Interviewer: What is the target?

Designer: A DUF971 domain-containing protein from a Dadabacteria bacterium, possibly just one domain of it. The site spans several strands, an adjoining loop stretch and a bit of helix. Every structure and every rise or fall in binding here is computed, and none is measured.

Interviewer: The target sequence is MSVDIIKFELLNKNVLSILWSDSHLSYILTKDLRNSCPCATCRTAKKGFKKSLPILPSESYNIINSERVGKYALQFKWEDGHRTGIFSYVLLKKLCTCIECQN

The binder, a nanobody, starts as QVQLQESGGGLVQPGGSLRLSCAASGSIYSLSEIGWYRQAPGKQRELVAAILNGYITIYADSVKGRFTISRDNAKNTVYLQMNSLKPEDTAVYYCTARGPRGPPEYWGQGTQVTVSS

A model of the two together, with the target as the first chain:
């Protein structure tokens, strides 16, 4: 992938804003971000072999730290202590709900 | 090429309500952000409320629970319902919008809201 993140920031504690190098602007709910966490633990929980997924506390949707991982991903630390997910730029682009990405 | 026209501002007593409207001259369907900023004399502009990607709503902490943003796609109009108004809400309120790419942002001319006895 040749696209990079120019700037990313949290809006209102519940929205991740990403400005991409191609001028694209993505807004992603932190709830949707957490529910898409690619780590093994989160994937196992999403398989949901129980009848319903657990209701996560609000701390599970609050990001307290974020950092770049190379030029390919972001990593987040969540208020509930979770930090194992590596969100590739490909994954982050797939989470974008703007008109151009939803085509 | 989007033009924004605010209306609904005015003078109101503390505890009162106002409903601001922002009519857009182009389709708001393609906008990544449409919402409201305000600027009080001597202060920086601050976000009040916005609708992102057509469904995400965000609010400044100072207005949560008192203000509600909504939109009417058929009328290309965004509303800000302001309840329990306080003197600290006195400001010029601007409708703002931006498309899925970065600049430019679009701004209305502003409408004055004054909360005073």
């Amino acid at each position: 992938m040749s696209v990079d993140i120019i700037k990313f920031e949290l809006l209102n504690k519940n929205v991740l804003s990403i400005l991409w190098s191609d001028s694209h602007l993505s807004y992603i709910l932190t709830k949707d971000l957490r529910n898409s966490c690619p780590c093994a633990t989160c994937r196992t929980a999403k398989k949901g072999f129980k009848k319903s997924l657990p209701i996560l506390p609000s701390e599970s949707y609050n990001i307290i730290n974020s950092e770049r991982v190379g030029k390919y991903a972001l990593q987040f630390k969540w208020e509930d202590g979770h930090r194992t997910g590596i969100f590739s730029y490909v994954l982050l682009k797939k989470l974008c709900t703007c008109i151009e990405c939803q085509n | 090429q989007v033009q924004l026209q605010e209306s609904g501002g005015g003078l109101v007593q503390p505890g009162g309500s106002l409903r601001l409207s922002c009519a857009a001259s182009g389709s708001i369907y393609s906008l990544s952000e449409i919402g409201w900023y305000r600027q009080a004399p001597g202060k920086q502009r601050e976000l009040v409320a916005a609708i992102l990607n057509g469904y995400i709503t965000i609010y400044a902490d100072s207005v949560k629970g008192r203000f509600t943003i909504s939109r009417d796609n058929a009328k290309n109009t965004v509303y800000l319902q302001m309840n329990s108004l306080k003197p600290e809400d006195t400001a010029v309120y601007y409708c703002t919008a931006r498309g899925p790419r970065g600049p430019p942002e679009y701004w209305g001319q502003g409408t004055q809201v004054t909360v005073s006895s």

Numbering runs sequentially along each chain, with no antibody scheme. How do they meet?

Designer: The binder's CDR1 and CDR2 gather around target Y27, with CDR2 also reaching target N12 and T97. CDR3 follows target D22 to L25 and reaches E100. Each round makes replacements in the parent, the best design so far.

Interviewer: Tell me what N53Y, Y55F and I56V together do to affinity.

Designer: They lower it sharply, by prediction. In the parent, these CDR2 residues touch target Y27, L29, T97 and C98, with N53 and Y55 both hydrogen bonding to T97. The variant cannot be placed confidently. Losing the amide and hydroxyl may matter, but the effects can't be separated.

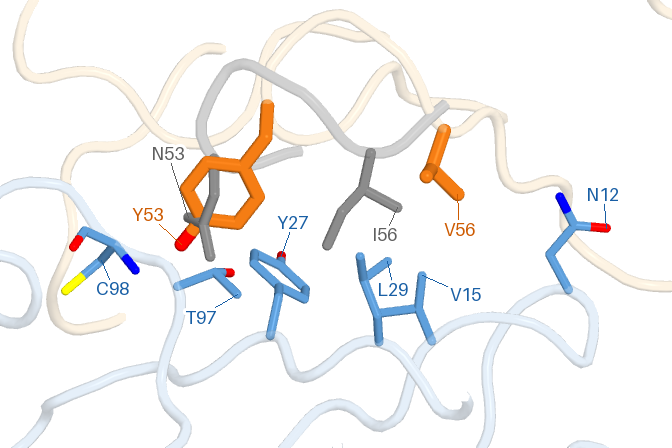
N53Y and I56V near target Y27, L29 and T97, with old side chains gray, new ones orange and target residues blue. Throughout, dashed lines are the polar contacts of just the one model drawn; some don't hold up in repeat predictions, and the text doesn't count them.

Interviewer: L52V with P100Y: good idea or bad idea for binding?

Designer: Bad idea; predicted binding drops. Binder L52 rests against target V15 and Y27, while P100 pairs its backbone with target L25. No reliable pose emerges, so either replacement could be responsible.

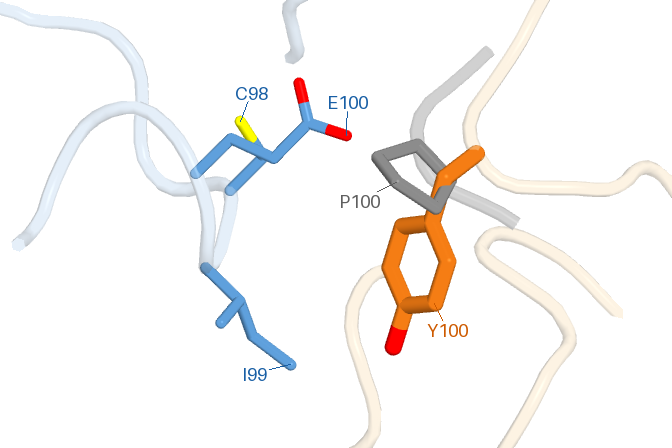
P100Y beside target C98, I99 and E100.

Interviewer: Does the E33R variant lose affinity?

Designer: Yes, it is predicted to. E33, in CDR1, hydrogen bonds to target Y27. Arginine is longer and reverses the charge, but its placement is too uncertain to explain the loss. The starting design remains the parent.

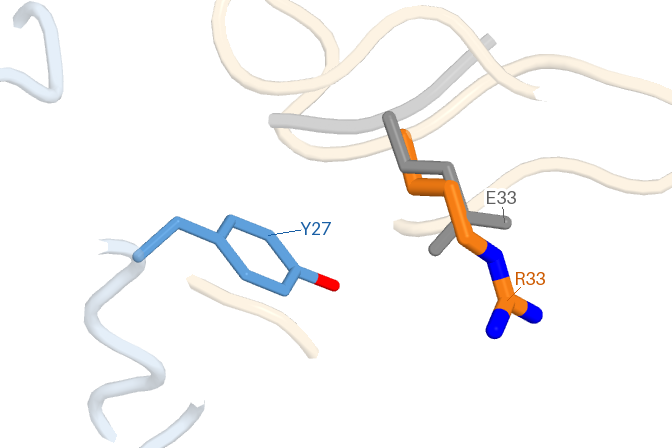
E33R beside target Y27.

Interviewer: I only have budget for variants that improve binding. Does G99Y qualify?

Designer: It qualifies; predicted binding goes up. Neither residue at this CDR3 position touches the target steadily, so contacts don't explain it. Replacing a flexible glycine might steady the loop. G99Y is carried forward.

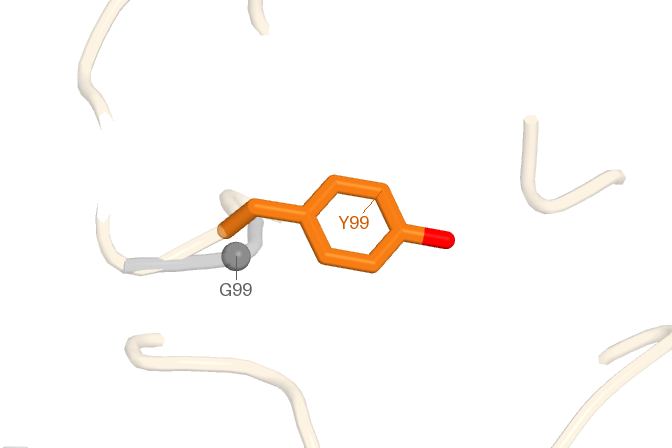
G99Y, with no target residue close enough to draw.

Interviewer: Does S32A with E33R damage the interface?

Designer: No, the pair is predicted to benefit binding. Binder S32 only grazes target L25 and Y27, whereas A32 packs against Y27. R33 retains the hydrogen bond to Y27 and also lies against it, which suggests that this aromatic residue welcomes more packing. Since E33R fared worse earlier, its effect may depend on A32 or Y99. Both replacements join the parent.

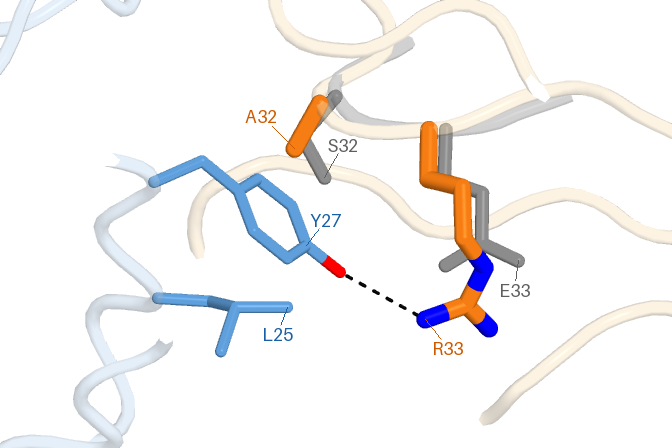
S32A and E33R near target L25 and Y27.

Interviewer: What do A32G, L52Q and P100D do to affinity?

Designer: Predicted affinity falls steeply. Binder A32 and L52 give target Y27 nonpolar contact, and P100 sits against target C98 and E100. Stripping a methyl, adding an amide and putting an acid near E100 could each hurt, but there is no dependable pose to consult.

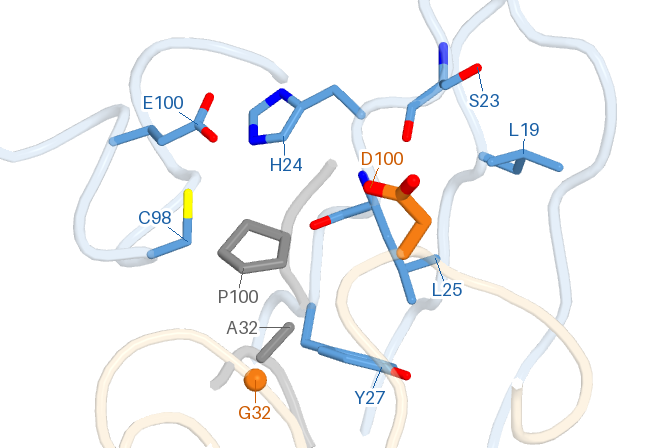
P100D and A32G laid onto the parent's pose, near target L25, Y27 and E100.

Interviewer: Y55R: good idea or bad?

Designer: Bad; modelled binding drops a long way. Binder Y55 packs against target T97 and hydrogen bonds to it, while arginine hardly reaches it. Hydrogen bonds to target Y27 and N12 also vanish, so the ring may help seat CDR2.

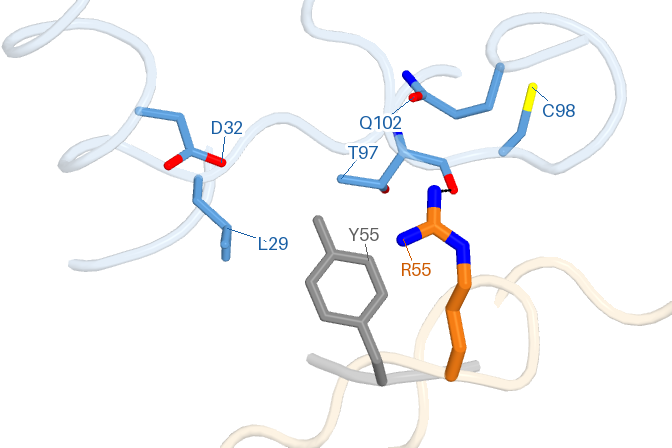
Y55R near target L29, D32 and T97.

Interviewer: Does L52V alone lose affinity?

Designer: No, predicted affinity is about preserved. Valine keeps target Y27 but gives up V15, and the pose shifts. Binder R33 and N53 lose their hydrogen bonds to Y27, while R33 gains packing on target L11 and I56 on T97. The trades seem to cancel, and the parent stays.

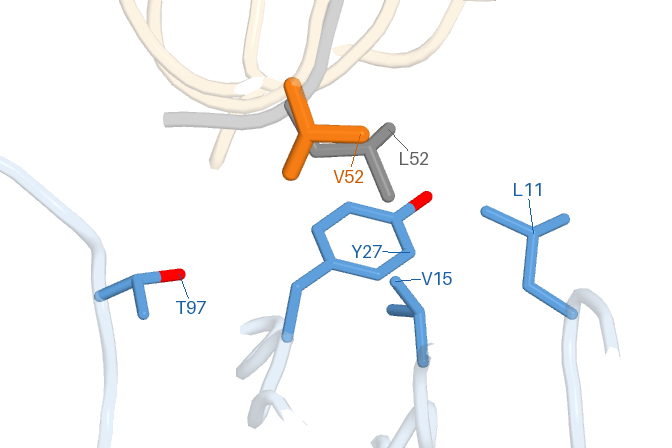
L52V near target L11, V15 and Y27.

Interviewer: Does G102P earn a place in my budget?

Designer: It doesn't; computed binding goes far down. Binder G102 makes a backbone hydrogen bond with target S23. Proline, which has no amide hydrogen and restricts the backbone, loses that bond and only brushes S23. Binder R33 also lets go of target Y27.

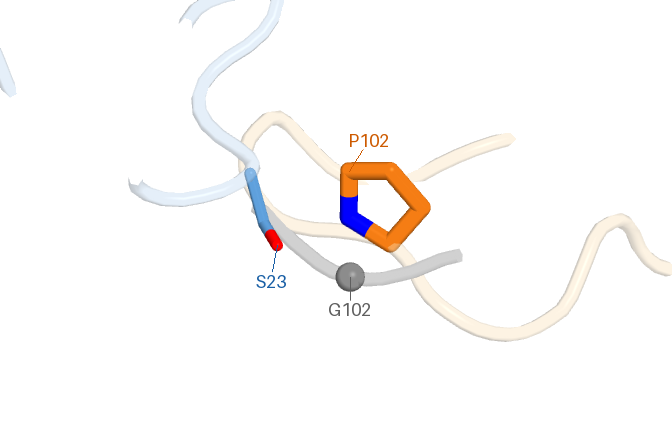
G102P beside target S23.

Interviewer: Do Y55V and Y59P damage the interface?

Designer: Yes, binding is predicted to suffer badly. Valine loses the tyrosine's contact with target T97, while P59 keeps the backbone hydrogen bond to target N12. That points toward position 55, without clearing the proline.

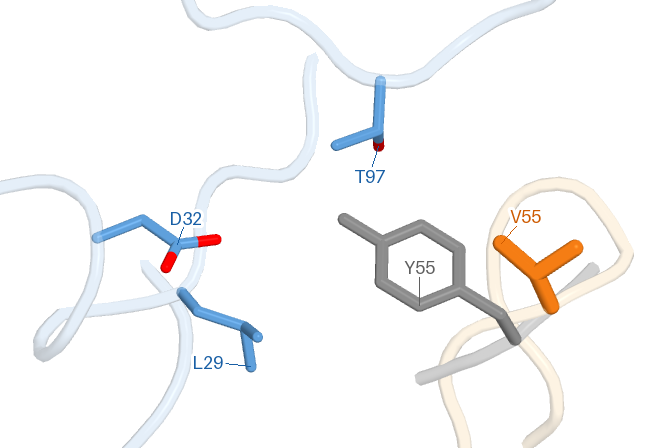
Y55V near target L29, D32 and T97.

Interviewer: Tell me what Y55T does to affinity.

Designer: It lowers it in the prediction. Threonine has a hydroxyl, like tyrosine, but makes no lasting contact with target T97 or anything else on the target. It is probably too short.

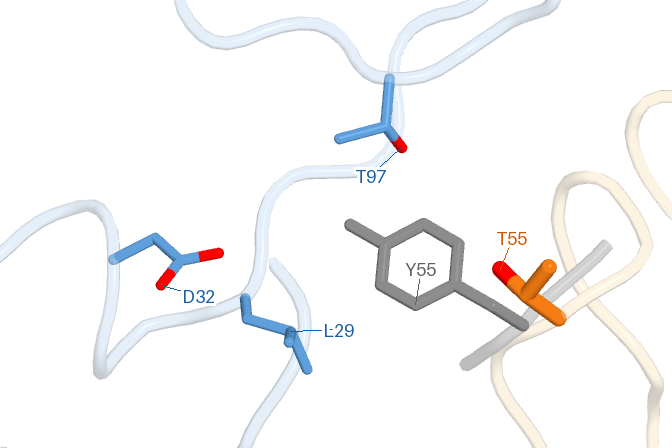
Y55T near target L29, D32 and T97.

Interviewer: Is P100R a good or bad idea for binding?

Designer: Bad; predicted binding declines. Arginine keeps the backbone bond to target L25 but loses proline's packing against C98 and E100, and forms no salt bridge with E100. Binder R101 also loses its salt bridge to target D22. Proline's compact ring may help shape this loop.

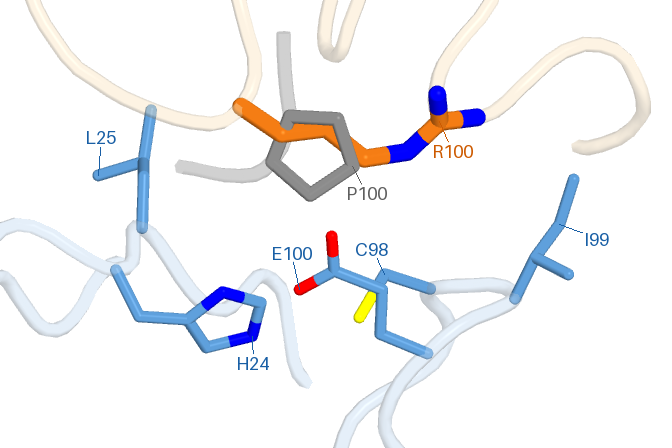
P100R near target L25, C98 and E100.

Interviewer: Does a variant with L52E, P100F and R101L lose affinity?

Designer: Yes, heavily, according to the prediction. Binder R101 forms salt bridges with target D22 and E100, which leucine cannot. L52E puts charge against target V15 and Y27, and P100F swaps proline for a bulky aromatic. With the pose unresolved, I can't divide the blame.

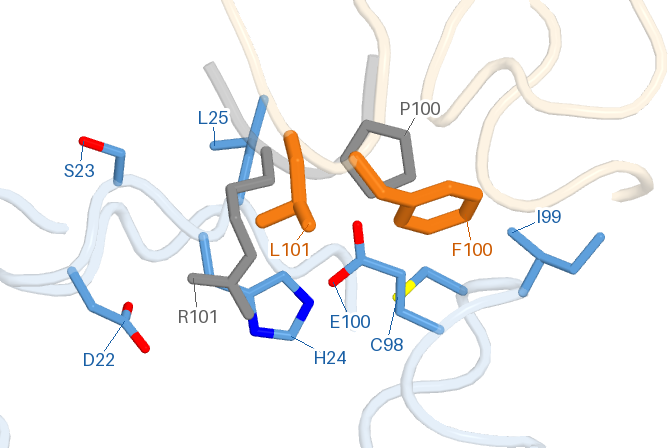
P100F and R101L laid onto the parent's pose, near target D22, L25 and E100.

Interviewer: Would G102D qualify as an improvement?

Designer: No; predicted binding falls greatly. Aspartate keeps the backbone bond to target S23 and even adds packing there, yet binder N53 loses its bond to target Y27, and Y55 its bond to T97. Taken with G102P, this suggests the position needs glycine's small size or flexibility.

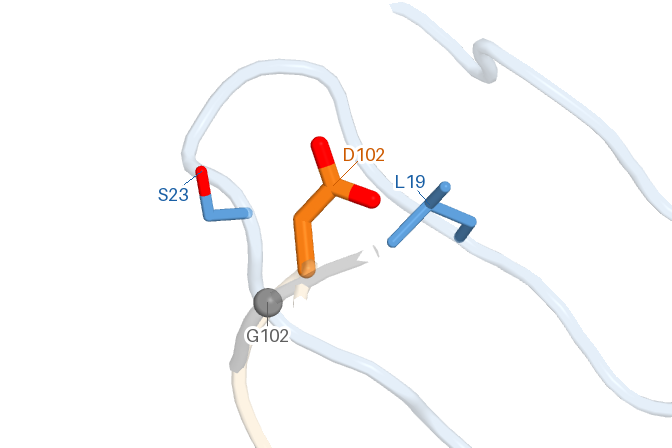
G102D near target L19 and S23, with the parent laid onto the new pose.

Interviewer: Can you tell me whether I58L with P100G damages the interface?

Designer: Yes, severely, as modelled. Binder I58 lies against target L11 and N12, and leucine alters its branching. Glycine removes the proline ring beside target C98 and E100 and may loosen CDR3. The variant has no trustworthy pose to check that against.

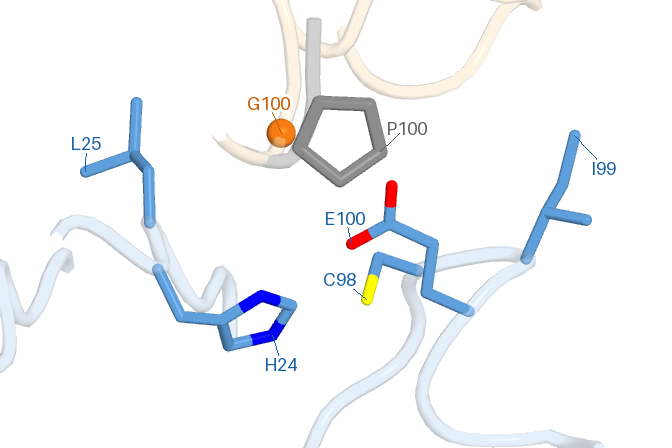
P100G near target L25, C98 and E100.

Interviewer: What does Y55L do to affinity?

Designer: It cuts predicted affinity sharply. Leucine loses contact with target T97, and binder P100 slips off target C98. Neither a greasy side chain, a small hydroxyl nor a long cation stands in for tyrosine, so its shape and reach probably both count.

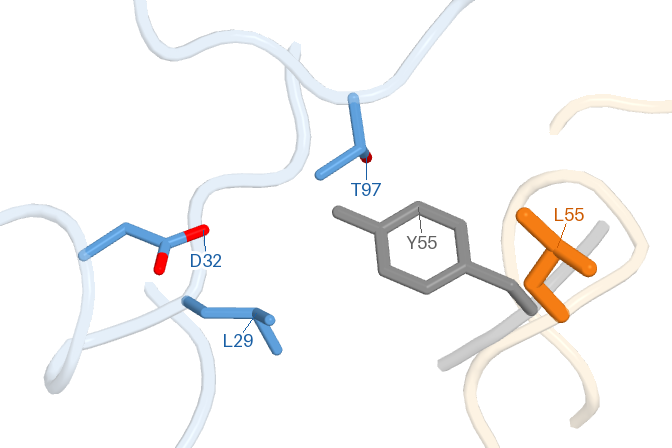
Y55L near target L29, D32 and T97.

Interviewer: N53H with P100G: good idea or bad?

Designer: Bad; expected binding plunges. Binder N53 hydrogen bonds to target T97 and the backbone of Y27, and the larger histidine may not fit there. But no convincing pose appears, and P100G was also in an earlier steep loss, so histidine's share is unknown.

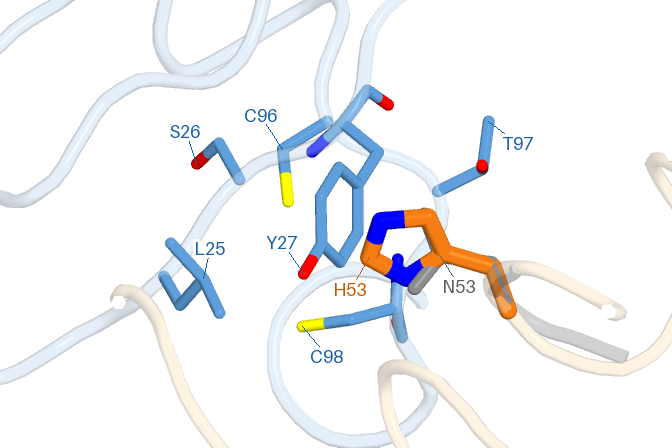
N53H laid onto the parent's pose, near target Y27, T97 and C98.

Interviewer: Does combining Y29S, L52V and I58A lose affinity?

Designer: No, it gains predicted affinity. Binder position 29 has no steady contact before or after. V52 holds target Y27 without V15, and A58 only skims L11 and N12, where isoleucine packed. Binder R33 and framework L47 now meet target L11, and I56 meets T97, while hydrogen bonds from R33, N53 and Y55 are lost. Smaller side chains may let the binder settle differently. L52V alone was about neutral, so the others likely contribute, though neither is isolated. All are carried forward.

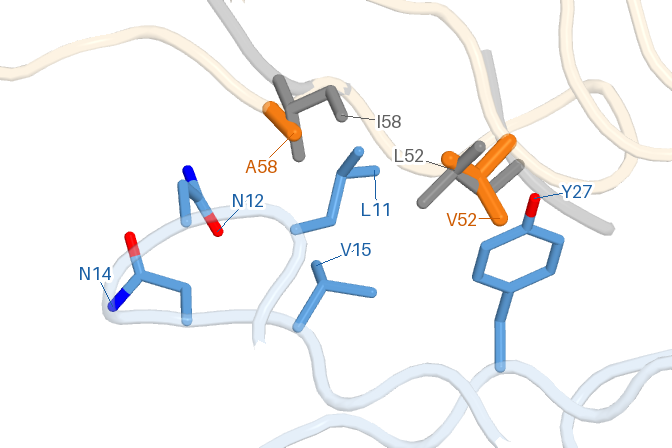
I58A and L52V near target L11, N12, V15 and Y27.

Interviewer: Does V52Y make my budget?

Designer: It doesn't; predicted binding goes way down. Binder V52 packs against target Y27, and with tyrosine the complex can't be modelled confidently. Leucine and valine both fit here, so the large ring probably crowds the spot.

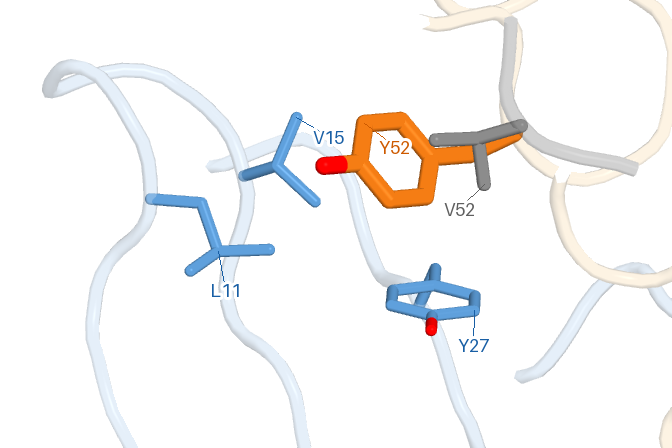
V52Y near target L11, V15 and Y27.

Interviewer: Which design is best overall?

Designer: The one carrying Y29S, S32A, E33R, L52V, I58A and G99Y. It is predicted to bind far better than the start, with a moderately confident interface. Its sequence is QVQLQESGGGLVQPGGSLRLSCAASGSISSLARIGWYRQAPGKQRELVAAIVNGYITAYADSVKGRFTISRDNAKNTVYLQMNSLKPEDTAVYYCTARYPRGPPEYWGQGTQVTVSS

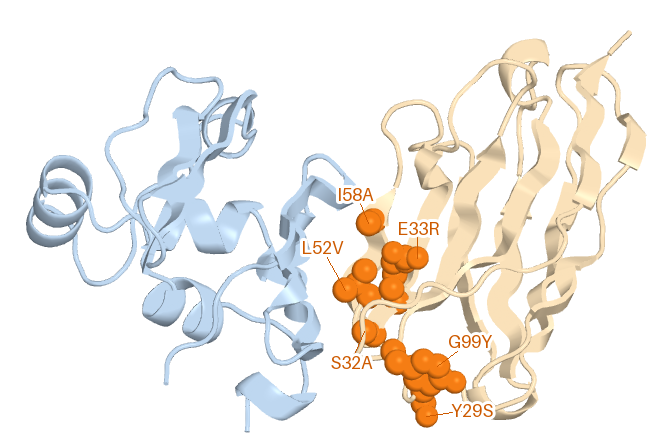
The final complex, with the target pale blue, the binder pale orange and side chains that differ from the start as orange spheres.

Interviewer: What does this target want from a binder?

Designer: The predictions favor packing around target Y27 and L11, supplied by binder R33, L47 and a modest aliphatic residue at 52. Binder N53 offers a small amide to target T97, and I56 covers L29 and T97. Binder Y59 bonds through its backbone to target N12, and framework D61 pairs with K13. In CDR3, they favor P100 and G102 for backbone pairing with target L25 and S23, and the positive R101 by D22 and E100.

They also favor keeping binder Y55, although it has no steady contact in the final pose, and they accept alanine at 32 and 58 and tyrosine at 99. They weigh against a large ring at 52 and against replacing P100 or G102. Individual hydrogen bonds to target Y27 appear negotiable, since the best design gives them up while keeping that residue packed.